# Side-chain swaps in a minibinder for ribosome-binding factor A

The target is ribosome-binding factor A from Candidatus Doudnabacteria.

Target sequence: MSRRTDRVSSLLKQEAGRFLQGMELGAMVTVSKVETSEDLRHAKASITILPSDELTEKMVLAKIAESLYEIQGSINRKLAMKVVPRVAFVVDYSQAYVSRISKLLKQSHEDKDAV

Starting minibinder: SEALIRFFRENPRVLRGMYRYLFPDRAAEVEEMGESFVVEDVPEEELRRLLELARIMFGARLAQ

Backbone model:
């Protein structure tokens, strides 16, 4: 991962997060990470959504999709770069994954496997 | 698929938002059309890209 793509990912995360905070999404939404392609043409912004039920997630994604053009426009203006990645948004399920890992550790194969 | 096309048909604002994002040269035209812009107006090649973006963004929620 190049230093340039890391810097661009950080800037995208900051601006996408700022824009989403100003939207009326009806849920708590955070940009958890941004992954930018090496050629800087595309980026994937992962978002966490609370509550994380299917209907809420679909609603949030629909509202973001409605505004994708405006979100991208704001990013383009703010970054003021010759090449600005086009950003798509996906749900980050790693928060549920972290909770699942925590449960596994408390359940603890270590306790059962305490050899 | 059928599920994604139905979704666009039922959610015209989502369709327009994603279309304007993918094809910004036509963004003003599509915005001016408003609710007259329907998924059936999208040429096959552009529809393919719309569906690809929708699969990326909506993933498991539209995997029916």

All structures here are computed, and every effect on binding is a prediction drawn from them, not a measurement.

Step 1. Here p.Tyr21Asp and p.Arg61Tyr sharply lower predicted binding relative to the starting design, the first baseline. Tyr21, in the binder's second helix, rests against target Leu68 and Gln72 and hydrogen-bonds to Arg86 and the backbone of Val87. Binder Arg61, in the terminal loop, contacts target Glu54 and Tyr93 and forms a salt bridge with Glu57. The variant has no reliable pose. A short, charged aspartate is probably a poor substitute for the ring at 21, but either swap could be responsible. The baseline stands.

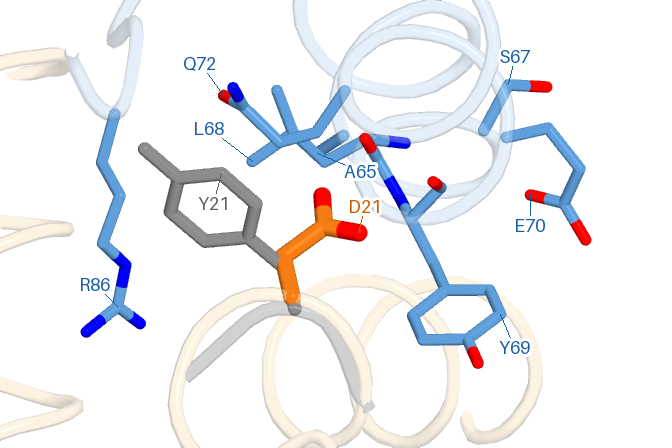
The p.Tyr21Asp swap laid onto the earlier pose near target Leu68, Gln72 and Arg86, with the old side chain gray, the new one orange and target residues blue. Throughout, dashed lines are the polar contacts of just the one model drawn; a bond that most other predictions lack is treated as absent in the text.

Step 2. The interaction made by the variant with p.Leu22Phe and p.Leu62Phe is predicted to lose much of the baseline's strength. Binder Leu22, in the second helix, has a backbone hydrogen bond with target Arg86, while Leu62 in the binder's loop only grazes target Lys58. Phenylalanine keeps the backbone groups, so these contacts do not explain why the variant cannot be placed with confidence. Added bulk may be the problem, and neither swap is kept.

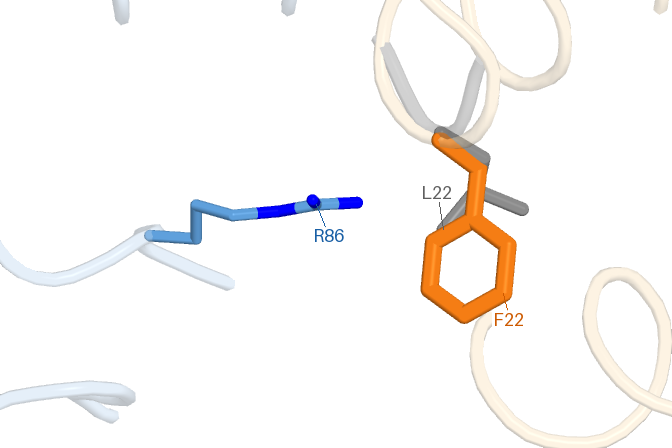
The p.Leu22Phe swap beside target Arg86.

Step 3. Once p.Phe58Met and p.Arg61Lys are introduced, the binder is expected to hold the target far more loosely. Phe58, in the binder's fourth helix, lies on a nonpolar patch of target helix formed by Leu61, Ala62 and Ala65. Methionine is hydrophobic but lacks a flat, rigid face, and lysine keeps the charge of binder Arg61 with fewer hydrogen-bond donors. Although both swaps look conservative, no dependable pose emerges, and the baseline stays.

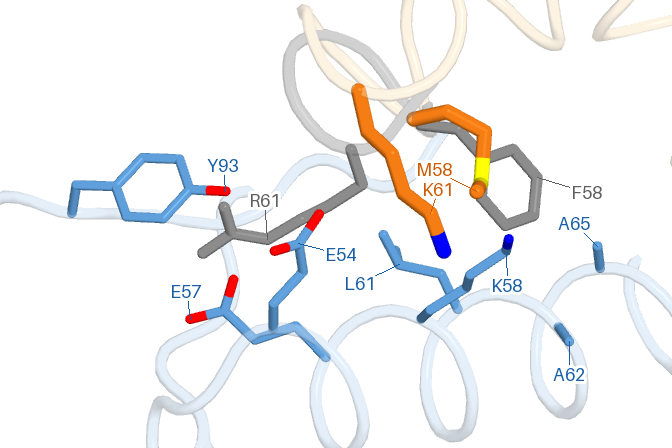
The p.Phe58Met and p.Arg61Lys swaps laid onto the earlier pose, with target Glu54, Glu57, Leu61, Ala62, Ala65 and Tyr93.

Step 4. With p.Leu22Lys and p.Arg61Ile, the binder may well bind much less avidly, according to the prediction. Lysine at binder position 22 would bring a positive charge toward target Arg86, and isoleucine at 61 cannot pair with target Glu57. Either could be costly, but the modeled complex is too uncertain to tell. Both are dropped.

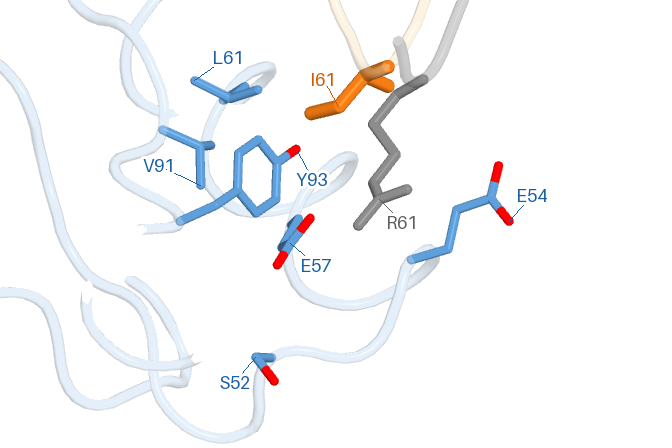
The p.Arg61Ile swap laid onto the earlier pose near target Glu54, Glu57 and Tyr93.

Step 5. Where p.Phe7Trp and p.Ile56Lys are made, computed affinity falls steeply. Phe7, in the binder's first helix, has no stable contact with the target, and Ile56, in its fourth, only brushes target Val90. So little contact does not account for the loss of a credible pose. A larger ring or a new charge might disturb the binder's own packing. The baseline is unchanged.

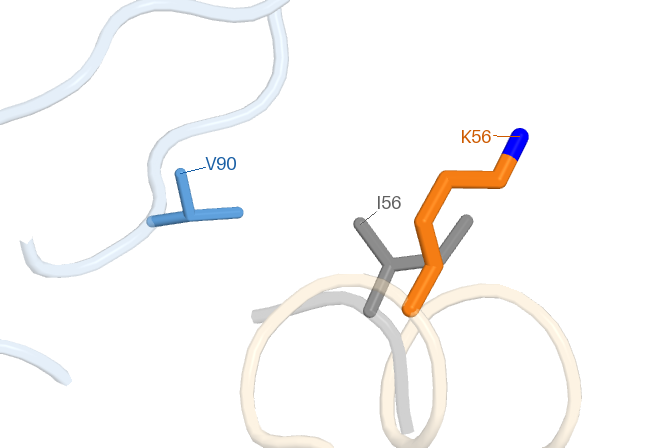
The p.Ile56Lys swap laid onto the earlier pose beside target Val90.

Step 6. Here p.Ala27Val and p.Met57Gly greatly reduce predicted binding. Ala27, in the binder's third helix, touches target Tyr69. Met57, in the fourth, reaches from Ala65 and Leu68 on the target's helix to Phe89 on a strand. Glycine removes that hydrophobic side chain and tends to destabilize helices, making it the likelier culprit, though the variant has no trustworthy pose to confirm this. Neither swap is retained.

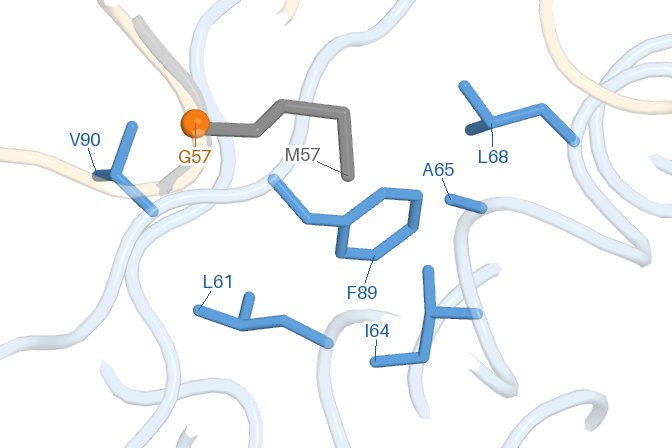
The p.Met57Gly swap laid onto the earlier pose among target Ala65, Leu68 and Phe89.

Step 7. The interaction made by the variant with p.Phe7Tyr and p.Phe58Arg is computed to be far weaker than the baseline's. The first swap adds a hydroxyl at a binder position that has no steady target contact. The second would put a charge on the nonpolar patch of target Leu61, Ala62 and Ala65, near positively charged Lys58. That mismatch plausibly explains why the binder finds no settled placement, and the pair is discarded.

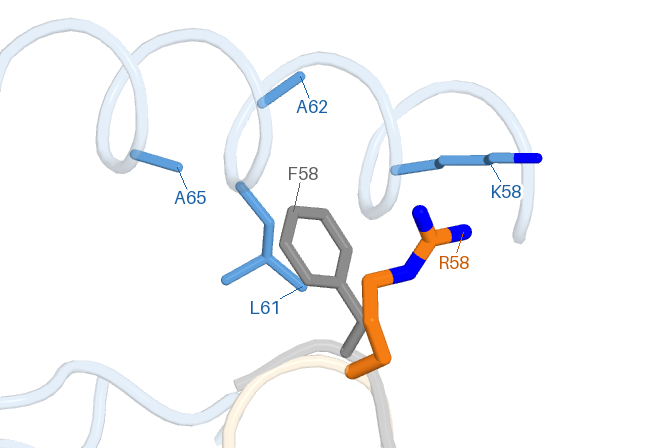
The p.Phe58Arg swap laid onto the earlier pose, facing target Lys58, Leu61, Ala62 and Ala65.

Step 8. Once p.Arg20Ile and p.Arg61Ser are in place, the binder is predicted to bind more tightly. Ile20, in the binder's second helix, keeps the arginine's contact with target Tyr69 but gives up its salt bridge to Glu70. Binder Ser61 loses the bridge to target Glu57 and only skims its surroundings. Meanwhile, binder Tyr21 and Pro24 meet target Tyr69 as Ala27 leaves it, and binder Ala60 settles against target Tyr93. This new packing may outweigh the lost charge pairs, which at an exposed rim often add little. Both swaps enter the baseline.

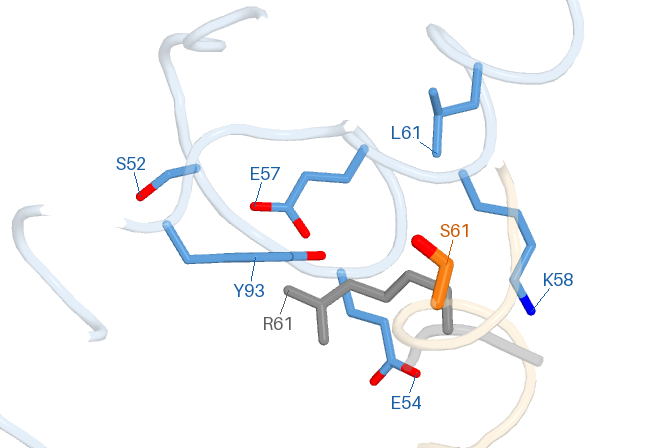
The p.Arg61Ser swap near target Glu54, Glu57, Leu61 and Tyr93.

Step 9. With p.Arg13Leu and p.Leu22Phe, the modeled binder may well bind far less avidly than the new baseline. Arg13, in the binder's second helix, lies against target Glu66, whose charge leucine cannot complement. Binder Leu22 now only grazes target Arg86. As in step 2, a variant carrying Phe22 lacks a reliable pose, which casts suspicion on that ring without isolating it. Neither swap goes forward.

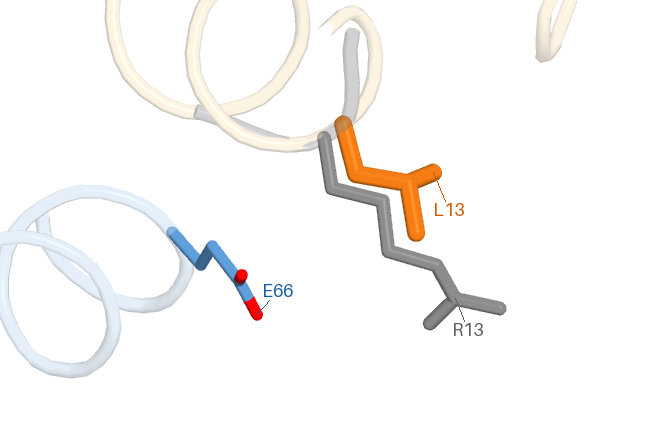
The p.Arg13Leu swap laid onto the earlier pose beside target Glu66.

Step 10. Where p.Arg49Glu and p.Ser61Arg are made, predicted affinity climbs. Arg49, in the binder's fourth helix, sits close to the like charge of target Arg86. Glutamate removes that pairing without forming a stable contact of its own, and binder Tyr21 now packs against Arg86. The restored binder Arg61 contacts target Glu54 and Lys58, bridges to Glu57 and hydrogen-bonds to Tyr93. Relieved repulsion and renewed loop contacts could both contribute, and this variant becomes the baseline.

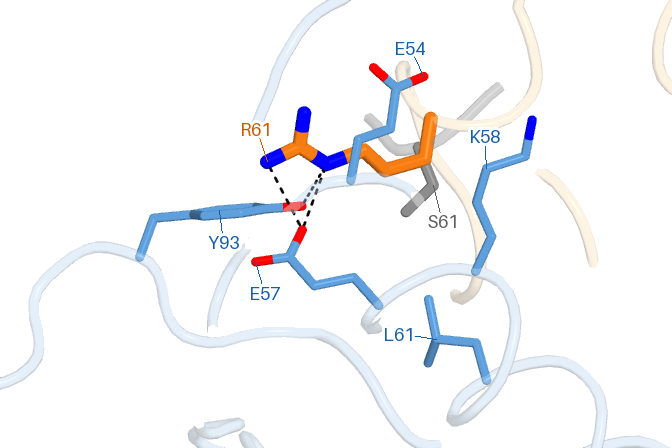
The p.Ser61Arg swap among target Glu54, Glu57, Lys58 and Tyr93.

Step 11. Here p.Ala27Val and p.Phe58Tyr lower predicted binding. Binder Val27 reaches target Tyr69, which the alanine no longer steadily touches. Binder Tyr58 stays on target Leu61 and Ala65 and hydrogen-bonds to the backbone of Leu61 and Ala62, but no longer packs against Ala62. The added bonds may not repay the cost of stripping water from a hydroxyl on this nonpolar patch, although the valine could also be at fault. The baseline remains that of step 10.

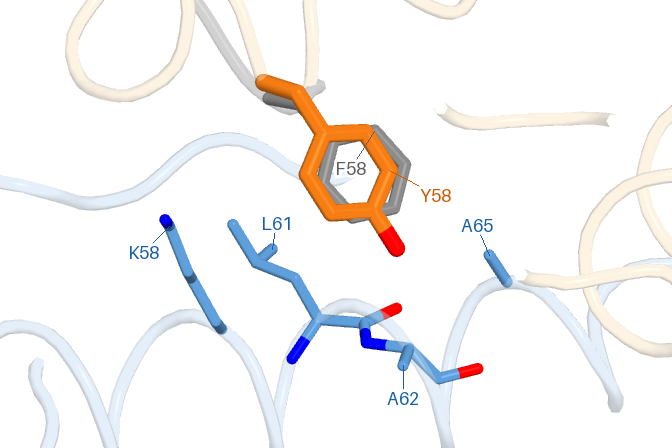
The p.Phe58Tyr swap against target Leu61, Ala62 and Ala65.

Step 12. The interaction made by the variant with p.Ile20Arg and p.Arg61Asp gains predicted strength over the baseline. Binder Arg20 keeps the contact with target Tyr69 and recovers the salt bridge to Glu70, while binder Ala27 returns to Tyr69 and Tyr21 leaves it. Binder Asp61 gives up the arginine's contacts and sits near the like charge of target Glu54, so its contacts offer no explanation for the gain. The restored bridge may help, though step 8 improves without it. Both swaps are carried forward.

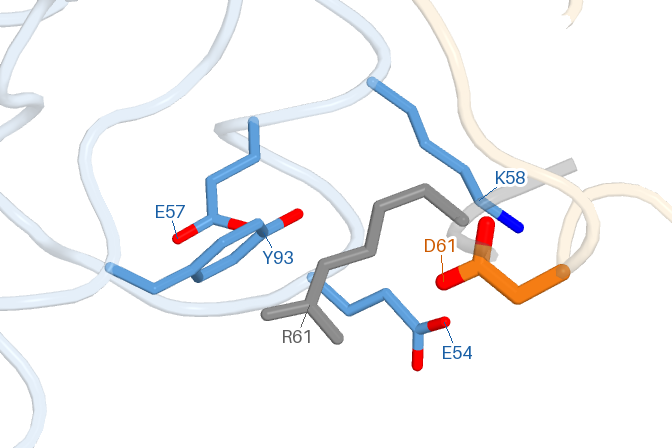
The p.Arg61Asp swap near target Glu54, Glu57, Lys58 and Tyr93.

Step 13. Once p.Arg20Ile and p.Leu22Met are introduced, the binder is expected to bind more loosely. Binder Met22 brushes target Arg86 just as leucine does. Ile20 again keeps target Tyr69 and forfeits Glu70, and binder Tyr21 replaces Ala27 against Tyr69. Binder Glu31 now lies close to target Glu70, suggesting that Arg20 helps offset neighboring negative charges. Since Ile20 is part of the gain in step 8, any cost probably depends on context, or comes from the methionine. The baseline is kept.

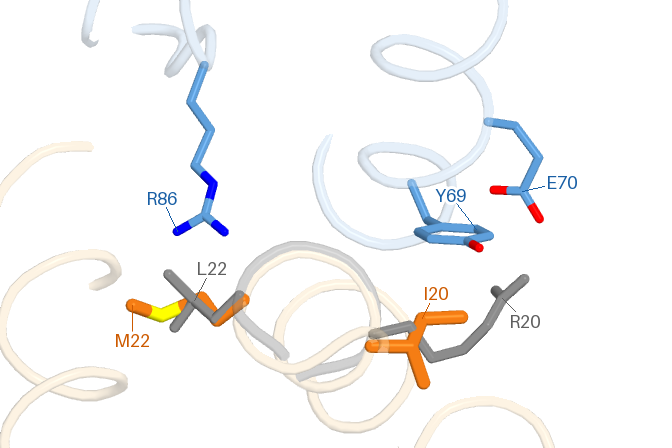
The p.Arg20Ile and p.Leu22Met swaps with target Tyr69, Glu70 and Arg86.

Step 14. With p.Leu22Ile and p.Phe58Thr, the binder may well bind much less avidly, as modeled. Threonine is small and polar, and unlikely to cover target Leu61, Ala62 and Ala65 as binder Phe58 does. Both new residues also branch at the beta carbon, which suits helices less well. No convincing pose is found, and both swaps are set aside.

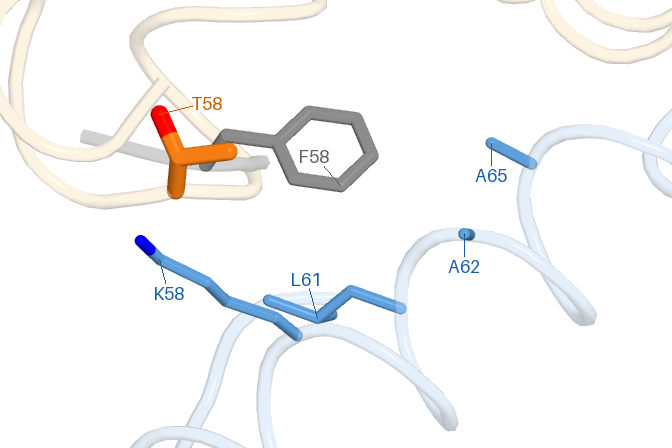
The p.Phe58Thr swap facing target Leu61, Ala62 and Ala65.

Step 15. Where p.Val14Tyr and p.Tyr21Thr are made, computed affinity drops sharply. Val14, in the binder's second helix, fits against target Ala62, where a tyrosine may be too large. Binder Tyr21 spans target Leu68, Gln72, Arg86 and Val87, and threonine's hydroxyl is probably too close to the main chain to reach the Val87 backbone. With the pose uncertain, the two effects cannot be separated. The baseline holds.

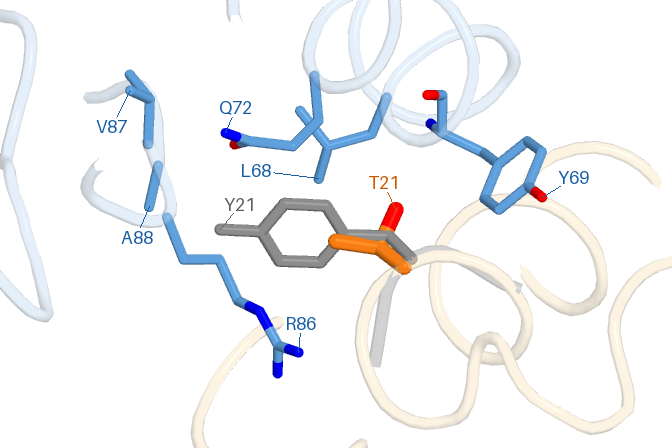
The p.Tyr21Thr swap laid onto the earlier pose near target Leu68, Gln72, Arg86 and Val87.

Step 16. Here p.Arg13Tyr and p.Leu53Val lower predicted binding by a wide margin. Binder Tyr13 still lies against target Glu66 but loses the arginine's salt bridge. In the binder's fourth helix, Val53 loses leucine's light contact with target Leu68 and Ala88. Binder Leu22 gains packing against target Arg86 and binder Glu49 forms a salt bridge with it, yet these do not compensate. The lost Glu66 pairing or looser packing at 53 may be responsible, and neither swap is kept.

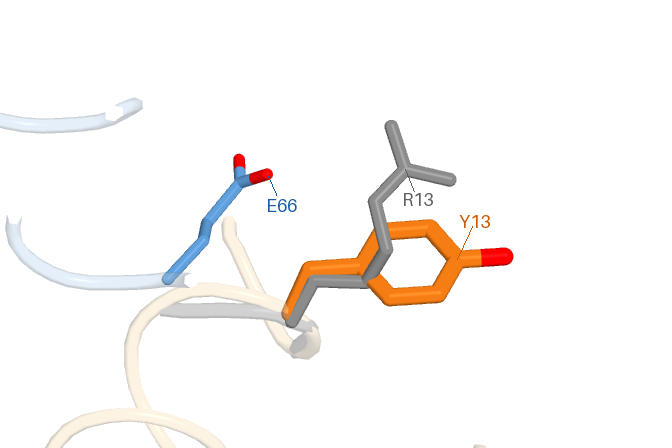
The p.Arg13Tyr swap beside target Glu66.

The best design overall is that of step 12. It differs from the start only by p.Arg49Glu and p.Arg61Asp, has a confidently modeled interface and is predicted to bind far better.

Final minibinder: SEALIRFFRENPRVLRGMYRYLFPDRAAEVEEMGESFVVEDVPEEELRELLELARIMFGADLAQ

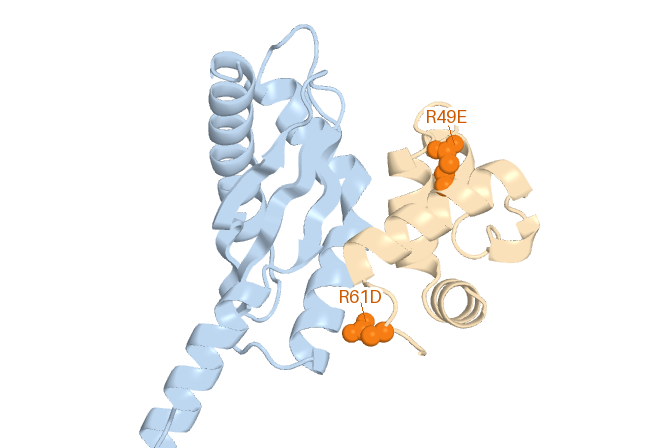
The final complex, with the target pale blue, the binder pale orange and the side chains that differ from the start as orange spheres.

Because every step pairs swaps, preferences at single positions are inferences. The predictions favor a binder that covers the target's nonpolar helix face and adjoining strand: Phe58 on target Leu61, Ala62 and Ala65, Met57 on Ala65, Leu68 and Phe89, and Val14 and Met18 on Ala62 and Ala65 respectively. They also favor a long aromatic side chain with a hydrogen-bond donor at binder position 21, where tyrosine reaches the backbone of target Val87.

Around this core, the predictions favor binder Arg13 opposite target Glu66, and binder Arg20 opposite Tyr69 and Glu70, though isoleucine can serve at 20 in some contexts. Glutamate appears preferable to arginine at binder position 49, near target Arg86. Binder position 61 appears not to need its salt bridge, since serine, arginine and aspartate each occur in an improved design. The changes to avoid are shrinking binder residues 21, 57 or 58, adding polarity at 58, and replacing Arg13 or Leu22, all of which appear only in variants with weaker predicted binding.